# A nanobody against a Caldilineaceae DNA-binding protein

The starting design was a 114-residue nanobody set against a DNA-binding protein from a Caldilineaceae bacterium. All structures and binding outcomes described here were predicted by computer, and none was measured.

Target sequence: MHAKLPIATLTTEEWIVPSQGELEQFFAELASKLISVQQAADASGFQPSHIRNLLVTQRLLGIKLGRDWWTTRDAVEMYVQSERRPGPKTD

Starting nanobody: QVQLVETGGGLVQPGGSLRLSCTASGFTLNNYIITWYRQAPGKQRELVAVIAVALGVTNYTDSVRGRFTISRDNTKNMVYLQMNSLKPEDTAVYYCNVYGDDSWGQGTQVTVSS

Predicted structure:
Amino acid sequence: MHAKLPIATLTTEEWIVPSQGELEQFFAELASKLISVQQAADASGFQPSHIRNLLVTQRLLGIKLGRDWWTTRDAVEMYVQSERRPGPKTD
Amino acid sequence: QVQLVETGGGLVQPGGSLRLSCTASGFTLNNYIITWYRQAPGKQRELVAVIAVALGVTNYTDSVRGRFTISRDNTKNMVYLQMNSLKPEDTAVYYCNVYGDDSWGQGTQVTVSS
Repeated sequence: MHAKLPIATLTTEEWIVPSQGELEQFFAELASKLISVQQAADASGFQPSHIRNLLVTQRLLGIKLGRDWWTTRDAVEMYVQSERRPGPKTD
Repeated sequence: QVQLVETGGGLVQPGGSLRLSCTASGFTLNNYIITWYRQAPGKQRELVAVIAVALGVTNYTDSVRGRFTISRDNTKNMVYLQMNSLKPEDTAVYYCNVYGDDSWGQGTQVTVSS
């Protein structure tokens, strides 16, 4: 349940235009590191639904921006190395 | 119910150090972007530092870069602002906030004076 938490809608383009230069630089760096759930699934061989479940249960490090989950290639690699779970893979 | 609480402020001499804490209750910080802002009397609230908590991506306003460090403790649901080499112009009420949220806590007062 997401009650009382802030909801932000973000795309890479929206992140390029923050209200302050330091926020602009921050979001540019963040955008360069973030990958979507689909990209994480492609990189790991897990199904997207499994990736979302790992993010929701905080087994995979990531952030929620608006309605979408985002992670990083480094976070996916760390998860795969430390806490593997059996599941379907797609290459 | 859900809230962020700022603690750790106080009176310190120029050149001193303080560590502020931002503690979340009712939700987990991991999934969010956390900002520190400060507001001196008669001035607008200004950005100090920002972190994407789970990912450790950070930035700072130029006036504090190299002196302040924002960091996280995922096990304690906390974000910290370590303030070193404090100056009188750092005197302000400091607030932590979730990026995009329009509700603010009471903040914590930092006073740098001899």

Residues are numbered sequentially along each chain, without an antibody numbering scheme. The nanobody's CDR2 lay along a target helix bearing Leu23, Phe26 and Leu30, and reached across to Ile63 and Thr72. CDR1 made a backbone hydrogen bond to the target's strand at Lys64, while CDR3 touched the target's Pro6 and Phe27. Each round mutated the reference, meaning the best design up to that point.

## The helix face and its flanks

In round 1, when it came to N59T, predicted binding got worse. The binder's Asn59, in CDR2, had hydrogen-bonded to the target's Gln25 and the backbone of Glu22 while resting on Phe26. Threonine lay against Glu22 and Phe26 but made neither bond, probably because its hydroxyl had less reach than the amide.

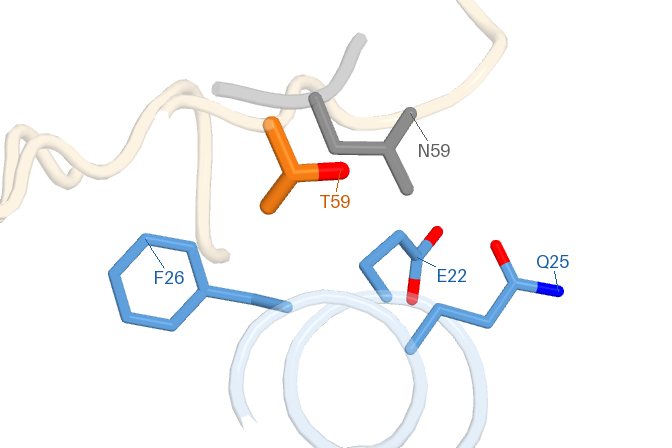
N59T beside the target's Glu22, Gln25 and Phe26, with the old side chain gray, the new one orange and target residues blue. These views use one predicted model apiece and draw its polar contacts as dashes; the description keeps to bonds found in a majority of the models.

Round 2 paired two CDR1 mutations, F27R/I33E, which seemed to hurt predicted binding severely. The binder's Phe27 had touched the target's Leu5, and its Ile33 had sat among the target's Phe26, Phe27 and Leu65. The variant could not be placed reliably. Burying charge against nonpolar surfaces is costly, a plausible explanation, although the two effects could not be separated.

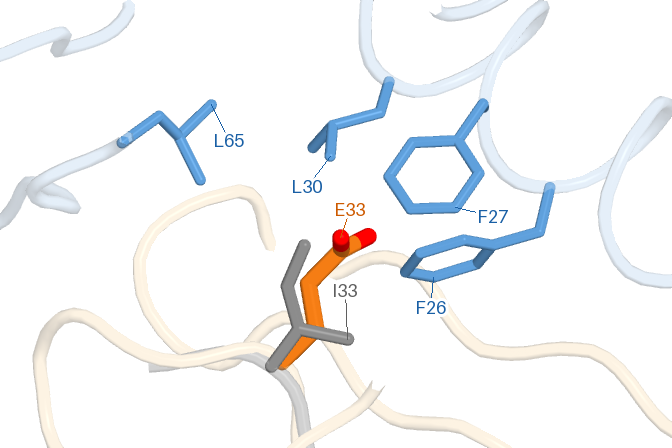
I33E, with the variant laid onto the earlier design's pose, near the target's Phe26, Phe27, Leu30 and Leu65.

Round 3 considered L55M/N59V in CDR2, and modelled affinity was lowered. The binder's Leu55 had rested on the target's Ile63 and Thr72. Methionine is more flexible, and valine cannot make the side-chain hydrogen bonds of Asn59. Either might have mattered, but no dependable pose emerged to distinguish them.

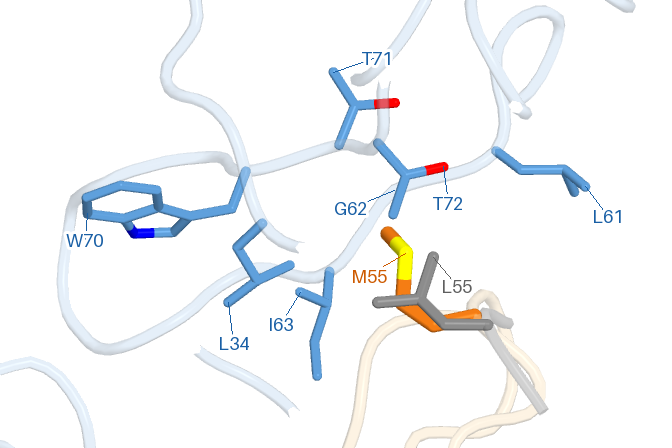
L55M near the target's Leu61, Gly62, Ile63 and Thr72.

The predicted interaction of round 4's Y99T variant kept roughly the strength of the reference. In CDR3, threonine touched the target's Phe27 as tyrosine had. The binder shifted, gaining contacts with the target's Trp15 and Leu61 but losing others, including a hydrogen bond to Gln58. These changes may have cancelled out, and the mutation was not kept.

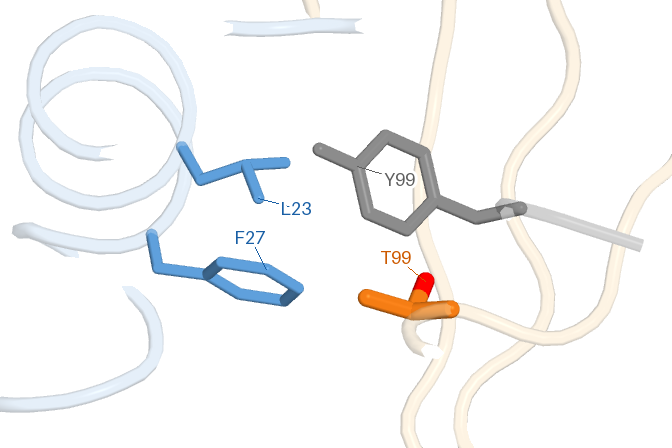
Y99T beside the target's Leu23 and Phe27.

In round 5, the A52L/Y99F complex was predicted to bind far less tightly than the reference. The binder's Ala52, in CDR2, had fitted against the target's Phe26 and Leu30, and its Tyr99 against Phe27. The variant's placement was uncertain. Since position 99 had tolerated threonine, crowding by leucine at 52 was the likelier cause, though it was not tested alone.

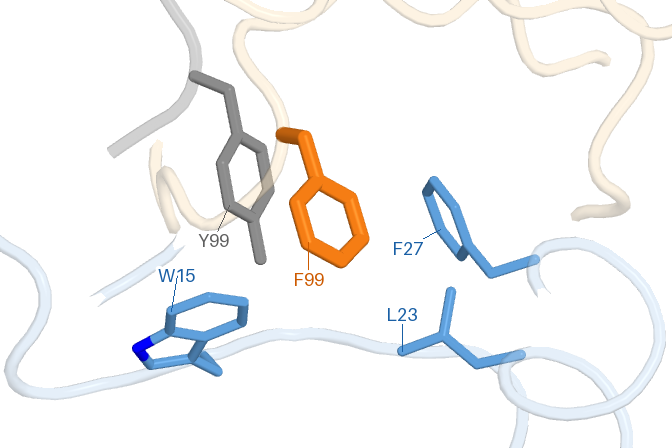
Y99F near the target's Trp15, Leu23 and Phe27.

With V50A introduced in round 6, computed affinity rose. The binder's Val50, in CDR2, had touched the target's Leu23 and Phe26, whereas alanine touched only Phe26. The nanobody moved, bringing its framework Leu47 onto the target's Phe26 and Phe27, and its Ala52 onto Ile63. Its Ile33 left those phenylalanines, and its Thr28 lost the bond to Gln58. The smaller side chain apparently allowed a better overall fit, and this variant became the reference.

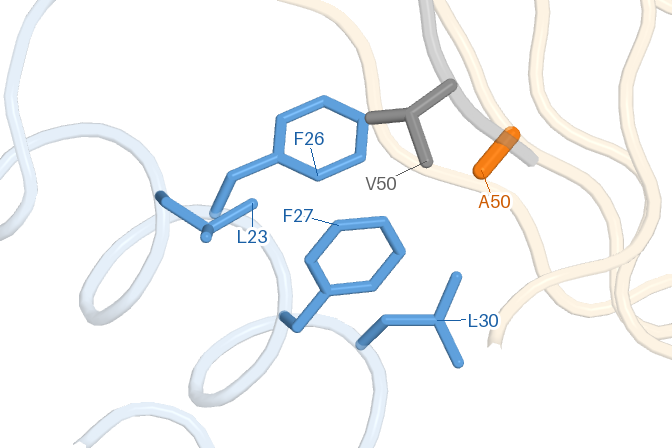
V50A against the target's Leu23, Phe26, Phe27 and Leu30.

## CDR1 and the target's strands

When it came to I33L in round 7, predicted binding got better. In the shifted pose, the binder's Ile33 had touched the target's Leu30, Ile63 and Leu65. Leucine kept Leu30 and Leu65 but gave up Ile63, so the contacts alone did not explain the gain. Its branching, farther from the backbone, may have suited this hydrophobic surface. I33L was carried forward.

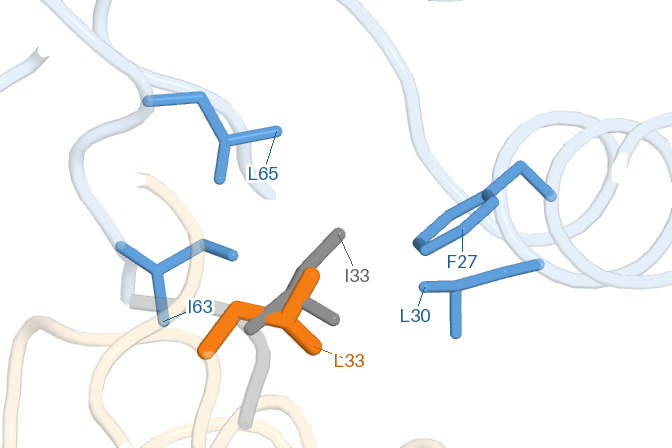
I33L among the target's Phe27, Leu30, Ile63 and Leu65.

Round 8 brought N31Q/Y32T, which seemed to help modelled binding. The binder's Asn31 had hydrogen-bonded to the target's Gln58 and the backbone of Gly62. The longer glutamine bonded instead to the backbone of the target's Leu55 and lay against Gln58, preserving both the Trp69 contact and the backbone pairing with Lys64. Binder position 32 only grazed Ile63 before and after. The contacts pointed to glutamine, but neither mutation was tested alone, and both entered the reference.

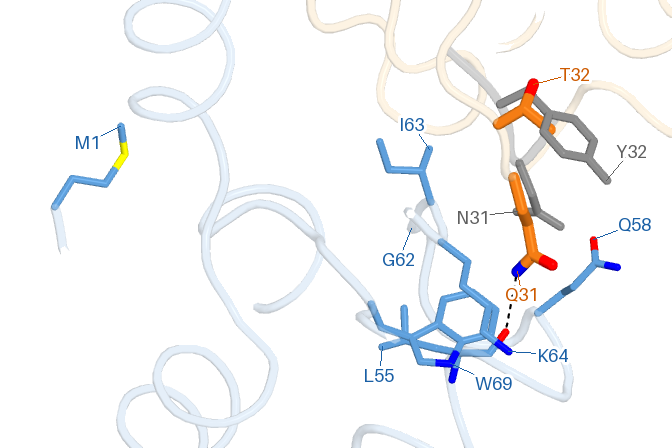
N31Q/Y32T near the target's Leu55, Gln58, Gly62, Ile63, Lys64 and Trp69.

## CDR2 and the neighboring CDR1 positions

Round 9 considered L55Y/V57A, and expected affinity was sharply lowered. The binder's Leu55 had nestled among the target's Leu61, Gly62, Ile63, Thr71 and Thr72, while its Val57 lay on Lys33 and Leu34. Both sites were vacated as the pose changed, with tyrosine moving to the target's Leu30 and alanine to its Phe27. The binder's Thr58 also lost its backbone hydrogen bond to Lys33. Too much bulk at 55, too little at 57, or both could have dislodged the loop.

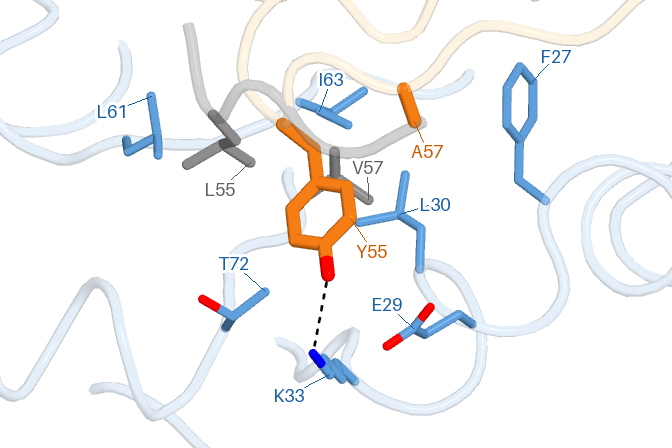
L55Y/V57A with the target's Phe27, Leu30, Lys33, Leu61, Ile63 and Thr72.

The modelled interaction of round 10's N59R variant lost strength against the reference. By now the binder's Asn59 hydrogen-bonded to the target's Glu29 and the backbone of Phe26, and lay against Phe26 and Leu30. Arginine kept that packing and formed a salt bridge with Glu29, but lost the backbone bond. The charge pair apparently did not make up for a well-placed amide.

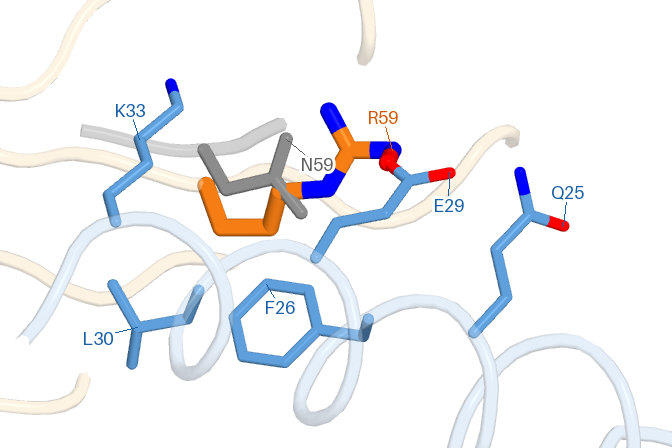
N59R beside the target's Phe26, Glu29 and Leu30.

In round 11, the T58S complex was predicted to bind about as tightly as the reference, which was retained. Serine preserved the binder's backbone hydrogen bond to the target's Lys33, suggesting that threonine's methyl group contributed little.

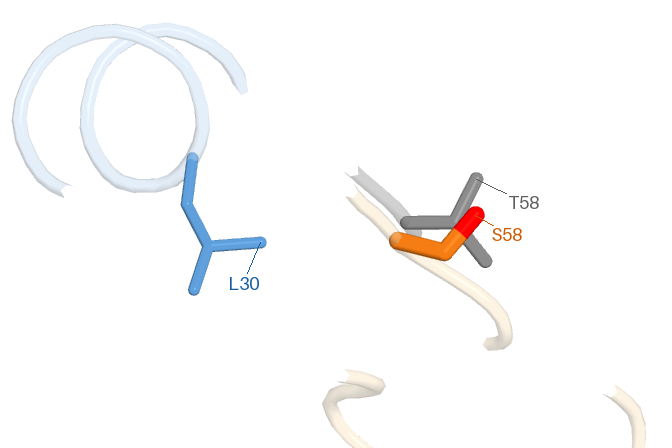
T58S near the target's Leu30.

With T32K introduced in round 12, computed affinity held about steady. Lysine, like threonine, merely brushed the target's Ile63, so this CDR1 side chain probably mattered little. The reference kept threonine.

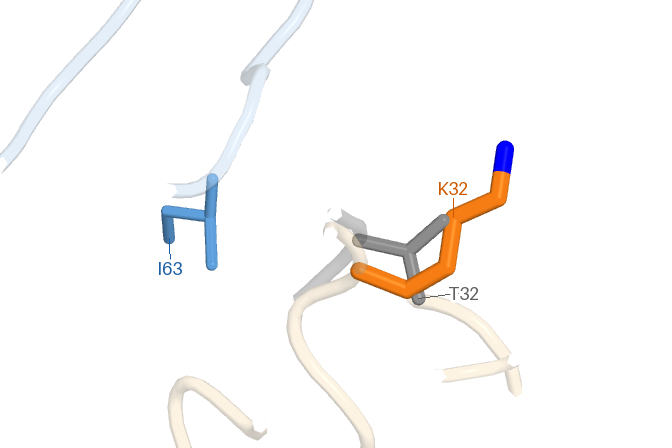
T32K near the target's Ile63.

In round 13, when it came to N59Y, predicted binding got worse. Tyrosine lay against the target's Phe26 and Glu29 without asparagine's hydrogen bonds. The binder shifted, taking its Leu33 off the target's Leu30 and bringing its Glu46 near the like-charged Glu22. As with threonine and arginine, losing a bond to the target's backbone was a plausible cost.

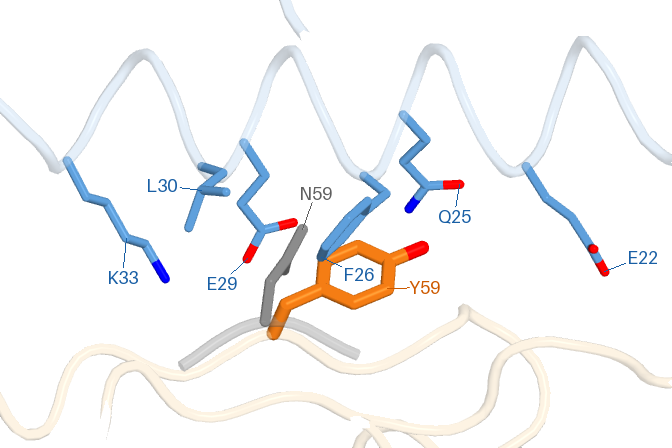
N59Y beside the target's Glu22, Phe26, Glu29 and Leu30.

Round 14 tried V57N, which seemed to hurt modelled binding badly. The binder's valine had packed against the target's Lys33 and Leu34. Asparagine made only glancing contact there, and the neighboring backbone bond from binder Thr58 to Lys33 disappeared. A polar amide was probably a poor match for leucine and the hydrocarbon stem of lysine.

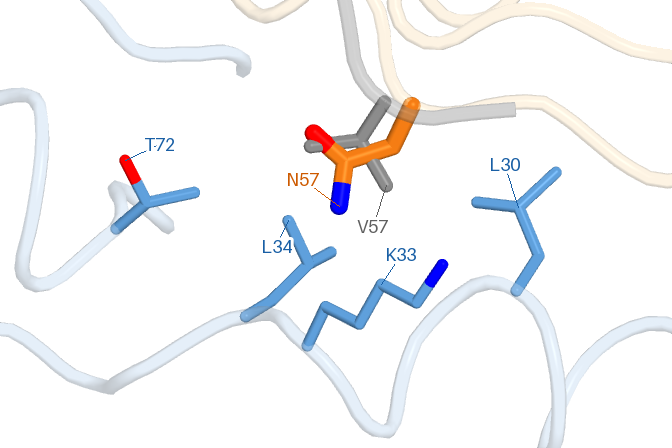
V57N near the target's Leu30, Lys33, Leu34 and Thr72.

Round 15 considered V57S, and predicted affinity was again greatly lowered. Serine skimmed the target's Leu30, Lys33 and Thr72 and no longer reached Leu34. The Thr58 backbone bond was not lost this time, which suggested that valine's nonpolar packing mattered in itself.

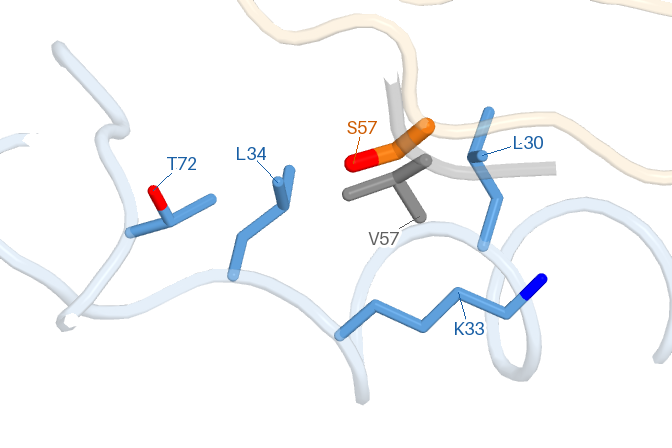
V57S near the target's Leu30, Lys33, Leu34 and Thr72.

The computed interaction of round 16's V53P variant lost much strength against the reference. The binder's Val53 had only brushed the target's Ile63, and proline made no consistent contact. So small a change in contacts did not explain the drop. Proline's constrained backbone may have distorted CDR2.

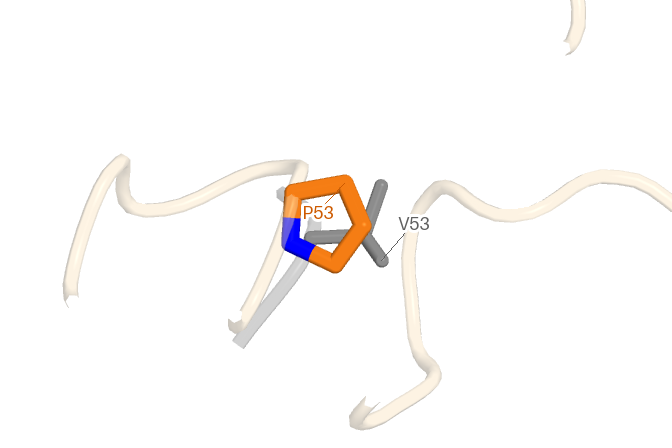
V53P, with no target residue close enough to be drawn.

In round 17, the Q31K/A52M complex was predicted to bind far less tightly than the reference. Lysine at binder position 31 just touched the target's Gln58, losing glutamine's hydrogen bonds and its contact with Trp69. Methionine at 52 met the target's Leu30 and Leu34 instead of Ile63, while the binder's Leu55 lost Thr71 and its Val57 lost Leu34. Both loops were disturbed, and neither mutation could be singled out.

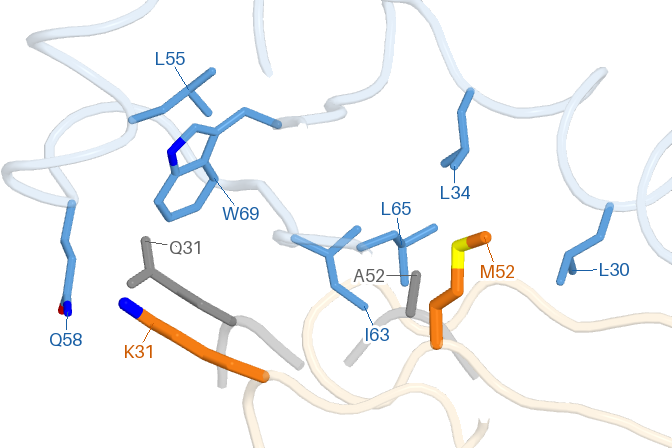
Q31K/A52M among the target's Leu30, Leu34, Leu55, Gln58, Ile63 and Trp69.

## The interface as a whole

The best design was the reference established in round 8, carrying N31Q/Y32T/I33L/V50A. It had a confidently modelled interface and was predicted to bind far better than the starting nanobody.

Final nanobody: QVQLVETGGGLVQPGGSLRLSCTASGFTLNQTLITWYRQAPGKQRELVAAIAVALGVTNYTDSVRGRFTISRDNTKNMVYLQMNSLKPEDTAVYYCNVYGDDSWGQGTQVTVSS

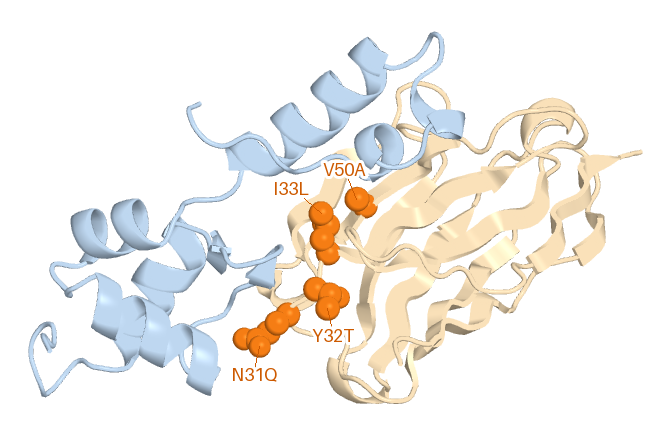
The final complex, with the target pale blue, the binder pale orange and the side chains that differ from the start shown as orange spheres.

The predictions favored close-fitting nonpolar side chains over the target's Phe26, Phe27, Leu30, Ile63 and Leu65. On the binder, that meant leucine at 33 and a small alanine at 50, supported by framework Leu47 and Ala52. Farther along CDR2, Leu55 filled the site between the target's Leu61 and Thr72, and Val57 covered Lys33 and Leu34.

At the edges, the predictions favored neutral amides able to reach the target's backbone: Asn59 and, with less direct evidence, Gln31. Binder positions 32 and 58 tolerated the substitutions tried, as did 99 in the starting design.

The changes to avoid, by these predictions, were polar residues at 57, proline at 53, and threonine, arginine or tyrosine at 59. Charge at 27, 31 or 33, bulk at 52 and replacement of the binder's Leu55 also looked unfavorable, although each was seen only alongside another mutation.